# Fitting a nanobody to a restriction endonuclease

The nanobody covers a patch of a restriction endonuclease where a loop, carrying both polar and hydrophobic side chains, lies beside the face of a helix. All structures and binding effects described here are inferred by computation, and none is measured.

Target sequence: MHKMTKATAIPQSVKVVVWARDNHQCVICGSPAGAPVAHVVRRSQGGKGIEQNIVTLCPLCHRLYDEGPLRDRERIYVRLVTHMKAFYPDWNREDMIYRKGAISC

Starting nanobody: EVQLVESGGGQVETGGSLRLSCQASGSISSIFTMAWFRQRPGKEREFVATISISIGITTYGSSVKGRFTISRDNAKSTVYLQMNSLKPEDTAVYYCYAQLRGSSSWGQGTQVTVSS

Predicted structure:
Amino acid sequence: MHKMTKATAIPQSVKVVVWARDNHQCVICGSPAGAPVAHVVRRSQGGKGIEQNIVTLCPLCHRLYDEGPLRDRERIYVRLVTHMKAFYPDWNREDMIYRKGAISC
Amino acid sequence: EVQLVESGGGQVETGGSLRLSCQASGSISSIFTMAWFRQRPGKEREFVATISISIGITTYGSSVKGRFTISRDNAKSTVYLQMNSLKPEDTAVYYCYAQLRGSSSWGQGTQVTVSS
Repeated sequence: MHKMTKATAIPQSVKVVVWARDNHQCVICGSPAGAPVAHVVRRSQGGKGIEQNIVTLCPLCHRLYDEGPLRDRERIYVRLVTHMKAFYPDWNREDMIYRKGAISC
Repeated sequence: EVQLVESGGGQVETGGSLRLSCQASGSISSIFTMAWFRQRPGKEREFVATISISIGITTYGSSVKGRFTISRDNAKSTVYLQMNSLKPEDTAVYYCYAQLRGSSSWGQGTQVTVSS
């Protein structure tokens, strides 16, 4: 498995934690039809499959975030970051991104 | 558009109990989740408990599970945190938090101090 694919995939243990954290609801609209499988920083941009980057969205909000107009995607991003900062006060985008060979010293 | 006011904080001895309240006002019909967070001295803010307003599902942080209970008064849009078997490490500022369609809101916090 490619290292970025492994780093950005969502382990089942993360899904369980995120589902509980998000109270079984889409964090944008409150729909109970959510699933804890949405990356705040997109998987295609190297977004890690860690609880700090994974959130519960219903299919409608998920599609809007993935494929919607830029204005809507930006609004949703701000809401997701607000949500993540509620649970992780030091949250920042850089920490969510897998970088091949990056080592903090 | 939602205002949250916490109350019920104070000083209590180890093993004691306190009940915190959070009253929401404004556009309260749009709230779908209410929650409690706390910030202990020198620590980052941490999750304590949540409740789904529509279906009543609750979730707790591991350090408080079994000792704290979140509940809701449907008549007044008030959410409570019943804190039993309190320990010195529960000393913190406790914050109410609400999620709404379109926004979120924080209360100003209430101090809980557990003495040994």

Every swap is in the nanobody, whose binding loops are CDR1, CDR2 and CDR3, and target residues are always identified as such. Each mutant is made from the running best and compared with it, beginning with the starting nanobody.

## 1. S54E and T59Q

Q: In CDR2, S54 grazes target Q25, while T59 rests on target A20 and hydrogen-bonds to its backbone. What do S54E and T59Q do together?

A: They are predicted to weaken binding. The model cannot place this mutant reliably, so contacts offer no explanation, and neither swap can be singled out.

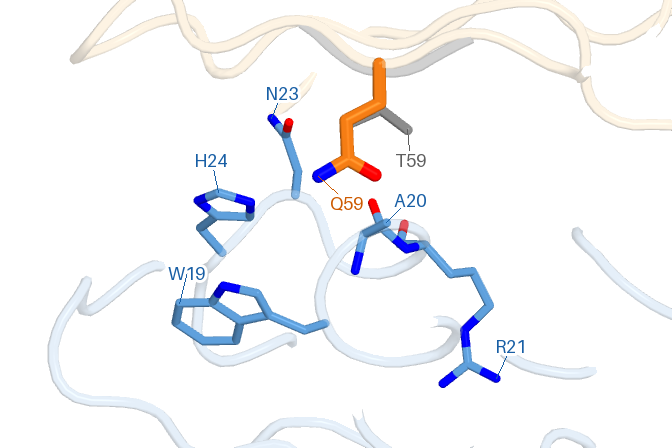
T59Q overlaid on the earlier pose near target A20, N23 and H24, with the old side chain gray, the new one orange and target residues blue. These views use one predicted model apiece and draw its polar contacts as dashes; the text counts only contacts that most of the models share.

## 2. S54Y and Q99H

Q: S54 lightly touches target Q25, and Q99 in CDR3 hydrogen-bonds to target H83. How do S54Y and Q99H fare?

A: Predicted binding is reduced, and the pose is uncertain. Histidine may fail to reproduce glutamine's hydrogen bond, but the bulky tyrosine could also be responsible.

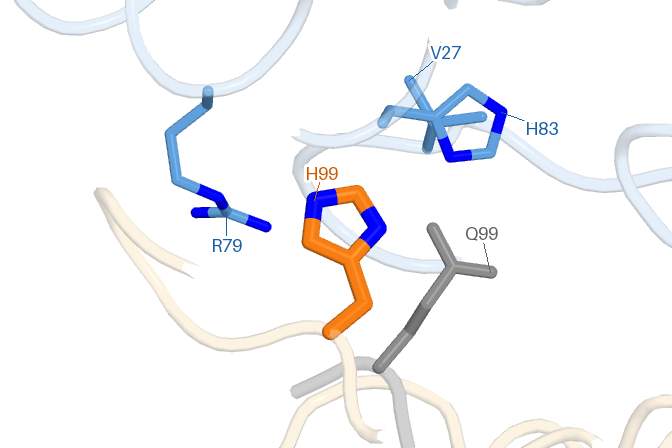
Q99H with target V27, R79 and H83.

## 3. S52L

Q: S52 in CDR2 hydrogen-bonds to target Q25. What follows from S52L?

A: A predicted loss, with no dependable placement on the target. Leucine is larger and lacks a hydroxyl, which probably suits this polar spot poorly.

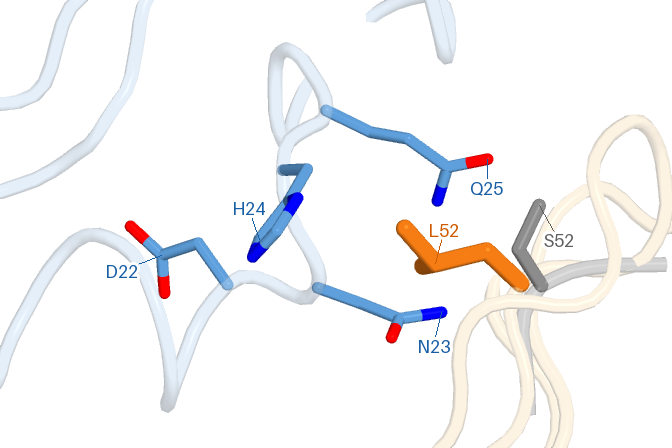
S52L overlaid on the earlier pose near target N23, H24 and Q25.

## 4. S52E and S103I

Q: S52 bonds to target Q25, and S103 in CDR3 brushes target R79. What about S52E with S103I?

A: By the model, this mutant is less likely to bind, and its pose is unresolved. Glutamate can accept hydrogen bonds but may be too long here, though S103I could contribute.

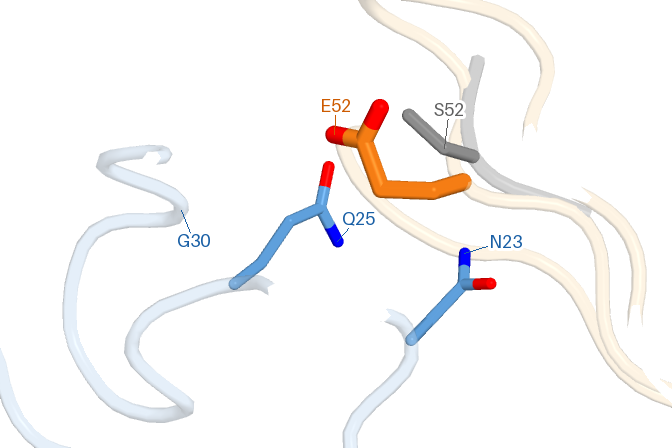
S52E overlaid on the earlier pose near target N23, Q25 and G30.

## 5. R101F

Q: R101 in CDR3 lies against target C29. What does R101F do?

A: It is predicted to weaken binding. No trustworthy pose emerges, but a rigid ring may be unable to follow the target loop as flexible arginine does.

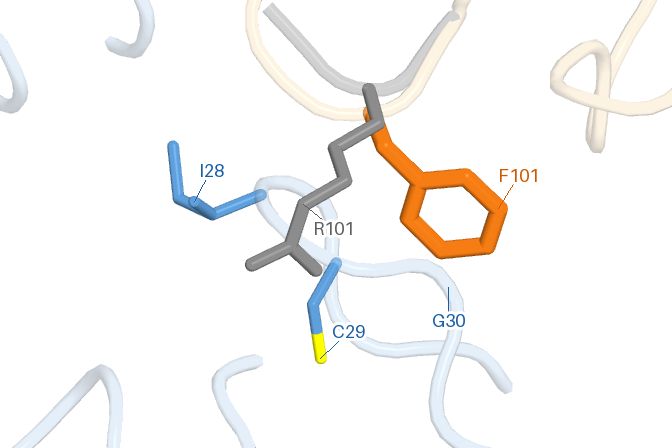
R101F beside target I28, C29 and G30.

## 6. F32N

Q: F32 in CDR1 lies across target V27, I28, C29 and G30. How does F32N compare?

A: Predicted binding is reduced, and the starting nanobody remains the running best. The new arrangement is uncertain, but small, polar asparagine probably cannot cover this largely hydrophobic stretch.

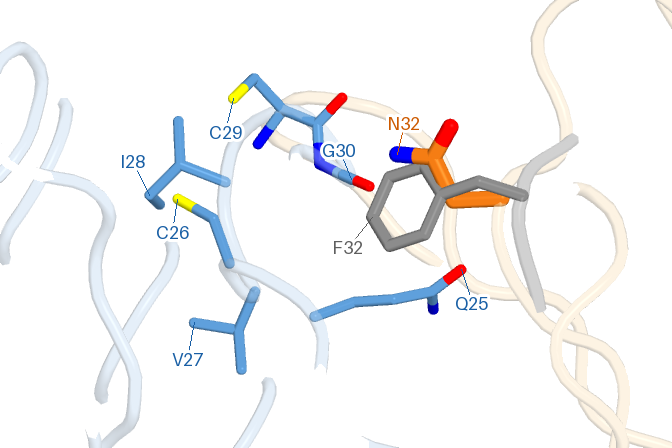
F32N overlaid on the earlier pose along target Q25 to G30.

## 7. T33N and L100A

Q: T33 in CDR1 hydrogen-bonds to target Q25, and L100 in CDR3 bonds through its backbone to target R79. What comes of T33N with L100A?

A: A large predicted gain, and both swaps enter the running best. N33 hydrogen-bonds to both target N23 and Q25, while A100 keeps the backbone bond. Elsewhere, R101 gains a backbone bond to target R79, and T59 loses its bond to target A20. Asparagine's amide, both donor and acceptor, plausibly suits the two target amides, but neither swap is tested alone.

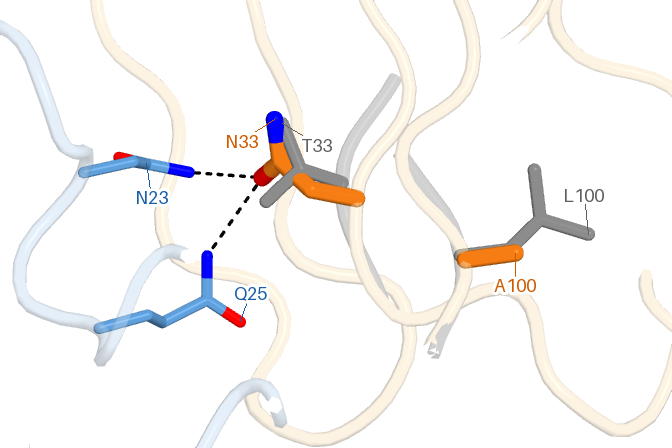
The T33N and L100A mutant, with target N23 and Q25.

## 8. T58V and R101S

Q: T58 in CDR2 skims target N23, while R101 contacts target C29 and bonds through its backbone to target R79. How do T58V and R101S fare?

A: The pair gives a predicted loss. V58 remains marginal, and S101 keeps the backbone bond but no longer packs against target C29. That missing contact is a likely cause, though T58V may share responsibility.

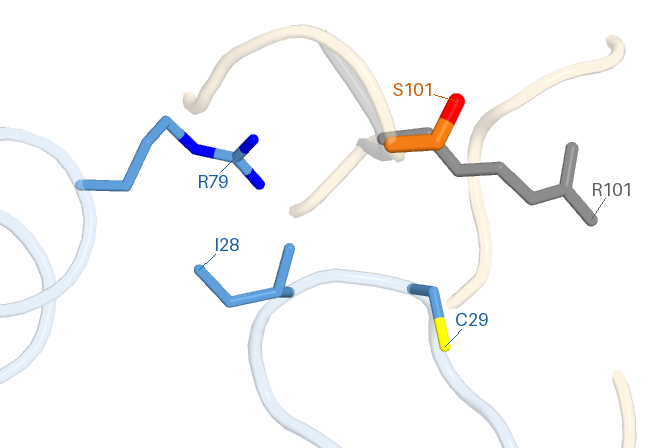
R101S with target I28, C29 and R79.

## 9. S52T

Q: S52T adds a methyl group to the side chain that hydrogen-bonds to target Q25. What is the effect?

A: Predicted binding is greatly reduced. T52 presses against target N23 instead of bonding to target Q25. I57 loses a backbone bond to target N23, while framework E44 gains contact with target P89. The branch probably crowds a closely fitted polar network.

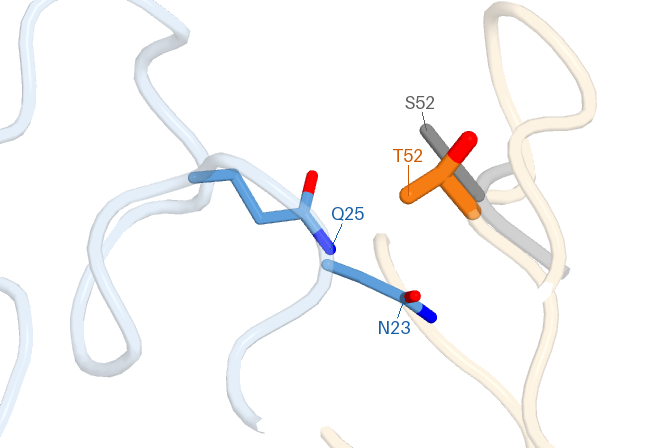
S52T beside target N23 and Q25.

## 10. G102E

Q: G102 in CDR3 only just reaches target R79. What does G102E bring?

A: It is predicted to strengthen binding and joins the running best. E102 still hardly touches target R79, so direct contacts do not explain the gain. Attraction between their opposite charges is one possibility.

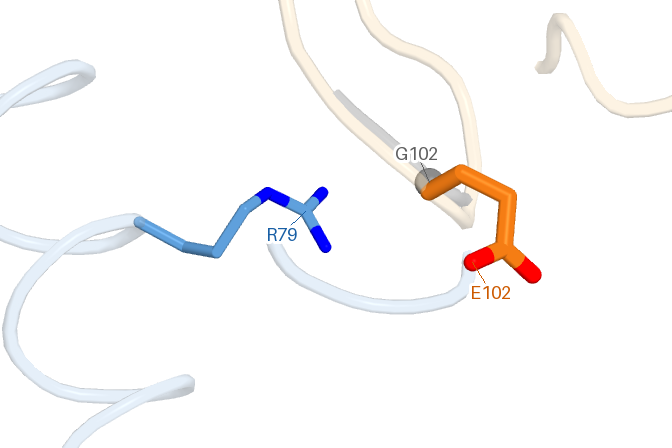
G102E near target R79.

## 11. S54R and T59Q

Q: S54 grazes target Q25 and G30, and T59 now hydrogen-bonds to target N23. What happens with S54R and T59Q?

A: Predicted binding is improved, and both swaps are carried forward. R54 makes no consistent target contact, while Q59 lies against target A20 and N23. Glutamine's reach may help, but its effect is not isolated, and the same swap accompanies a loss in mutant 1, with a different partner and background.

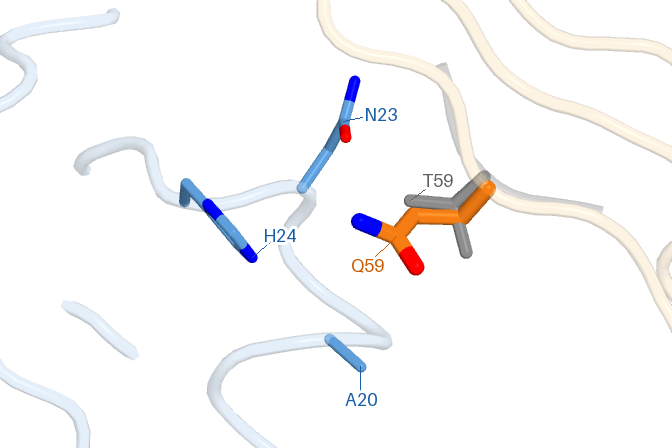
T59Q with target A20, N23 and H24.

## 12. R54N and Q59T

Q: R54 has no settled target partner, and Q59 rests on target A20 and N23. How do R54N and Q59T compare?

A: They give a predicted loss. N54 also lacks a lasting contact, and T59 trades the packing for its former hydrogen bond to target N23. This fits a preference for glutamine here, although removing the positive charge at position 54 could matter too.

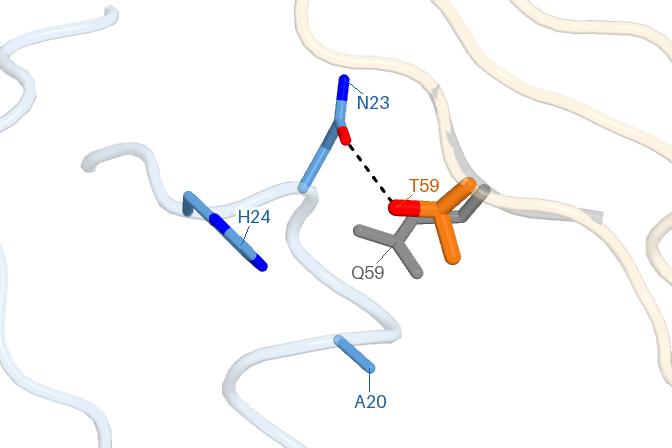
Q59T with target A20, N23 and H24.

## 13. I51S and R101K

Q: I51 in CDR2 brushes target N23. R101 lies against target C29, now hydrogen-bonds to that residue's backbone, and bonds through its own backbone to target R79. What do I51S and R101K do?

A: By the model, this mutant is far less likely to bind. K101 loses only the hydrogen bond to target C29, and S51 stays peripheral. I57 replaces Q59 in packing against target N23, and framework R45 loses its packing against target P89. Lysine may lack the bonding geometry of arginine, or removing I51, which usually faces the nanobody's core, may unsettle CDR2.

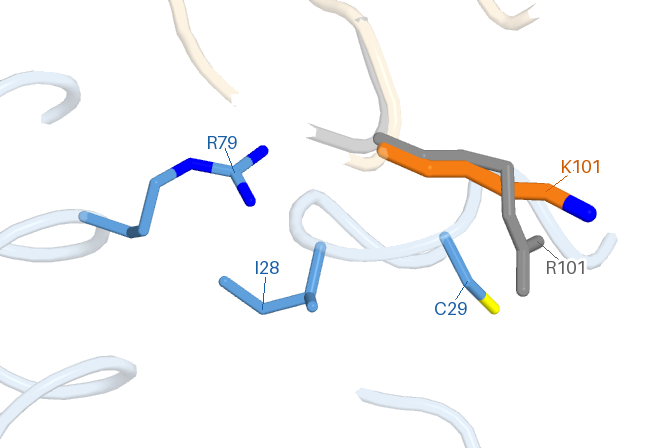
R101K with target I28, C29 and R79.

## 14. Y97G

Q: Y97 in CDR3 sits against target A86 on the helix. What follows from Y97G?

A: A large predicted loss, without a reliable pose. Glycine removes the ring and frees the backbone, probably costing both packing and support for CDR3.

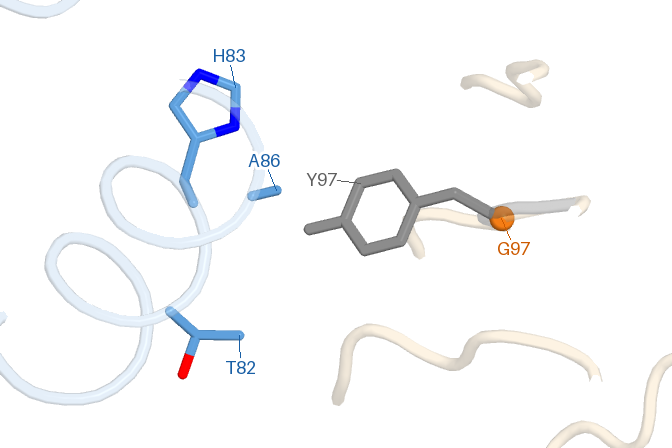
Y97G overlaid on the earlier pose near target T82, H83 and A86.

## 15. F32L and S52H

Q: F32 covers target V27 to G30, and S52 bonds to target Q25. What about F32L with S52H?

A: They are predicted to weaken binding sharply, and the placement is uncertain. Leucine may cover too little of the loop, and histidine may overfill serine's space, but the effects cannot be separated.

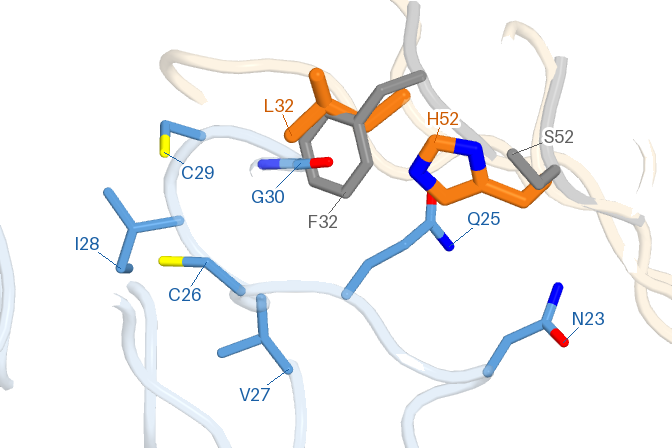
F32L and S52H overlaid on the earlier pose near target N23 and Q25 to G30.

## 16. S104T

Q: S104 in CDR3 makes glancing contact with target T82. How does S104T fare?

A: Predicted binding is about unchanged, so S104 stays. T104 skims target R79 and T82, apparently too lightly to matter.

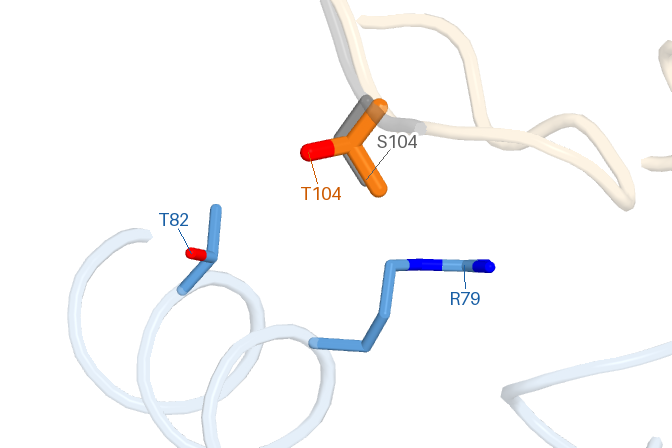
S104T near target R79 and T82.

## 17. E102Y

Q: E102 lightly touches target R79. What does E102Y do?

A: There is no clear predicted gain or loss, and E102 stays. Y102 bonds through its backbone to target R79. Since neutral tyrosine does about as well, a negative charge seems unnecessary, and replacing flexible glycine may be what counts.

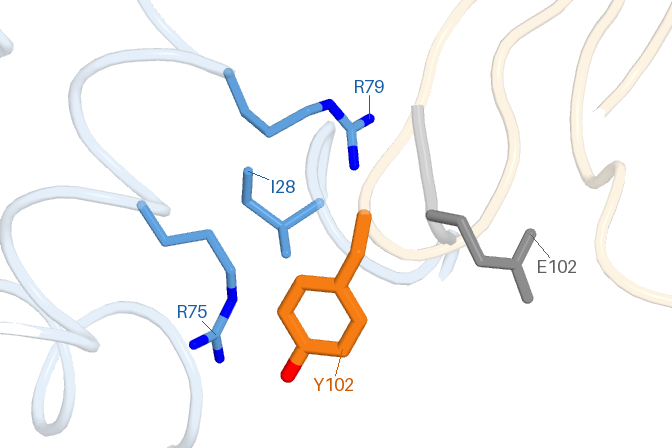
E102Y with target I28, R75 and R79.

## 18. S52D

Q: S52D puts a short acidic side chain where serine hydrogen-bonds to target Q25. What is the result?

A: Predicted binding is reduced. D52 keeps the bond and also packs against target Q25. F32 gains a backbone bond to target Q25, and R54 bonds to the backbone of target G30. However, N33 now packs against target Q25 without its hydrogen bond, and I57 loses its packing against target H24. The disturbed network seems to outweigh the added contacts.

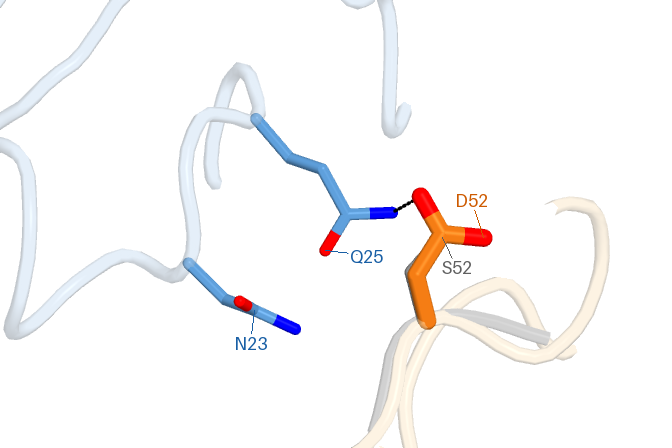
S52D beside target N23 and Q25.

## 19. I55V

Q: I55 in CDR2 leans on target P32. What comes of I55V?

A: Predicted binding is essentially unchanged, and the running best keeps I55. The shorter valine has no stable target contact, suggesting that this packing contributes little.

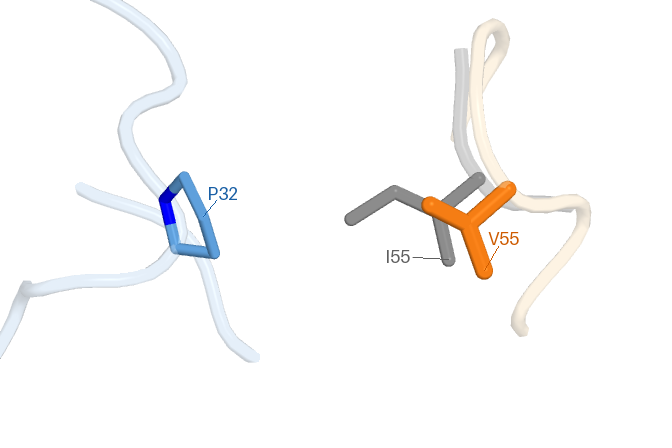
I55V near target P32.

## What this target wants

The overall best is mutant 11, which carries T33N, S54R, T59Q, L100A and G102E. It shows a large predicted gain over the start, and its interface is modelled with confidence.

Final nanobody: EVQLVESGGGQVETGGSLRLSCQASGSISSIFNMAWFRQRPGKEREFVATISIRIGITQYGSSVKGRFTISRDNAKSTVYLQMNSLKPEDTAVYYCYAQARESSSWGQGTQVTVSS

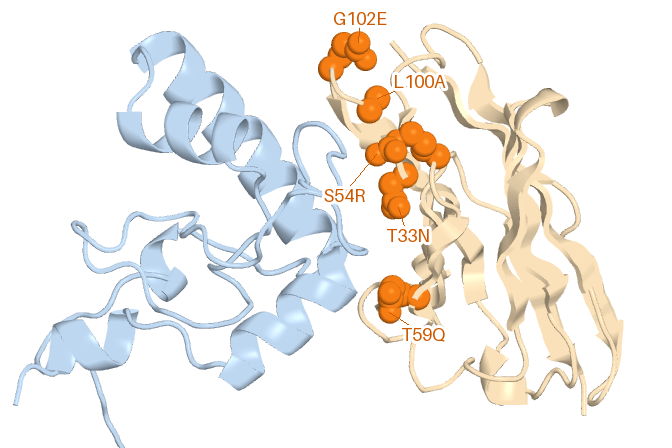
The whole final complex, with the target pale blue, the nanobody pale orange and side chains that differ from the start as orange spheres.

Along the target loop, the predictions favor aromatic F32 over target V27 to G30, and long, hydrogen-bonding R101 at target C29. Target N23 and Q25 appear to want closely fitted polar partners: the amide of N33 and the small hydroxyl of S52, with I57 and Q59 alongside. The evidence for N33 and Q59 comes only from paired swaps.

On the helix, target A86 and F87 meet an aromatic surface made of Y97 and framework F37, F47 and W106, of which only Y97 is tested. Q99 hydrogen-bonds to target H83, and R45 to the backbone of target K85. Target R79 engages the CDR3 backbone, where alanine suffices at position 100 and either glutamate or tyrosine serves at 102. Nanobody positions 55 and 104 tolerate conservative swaps.

Above all, the predictions favor keeping S52 small, since every mutant with a larger residue there shows a loss. They also argue against removing the rings of F32 or Y97, replacing R101, or adding contacts at the expense of the hydrogen bonds around target N23 and Q25.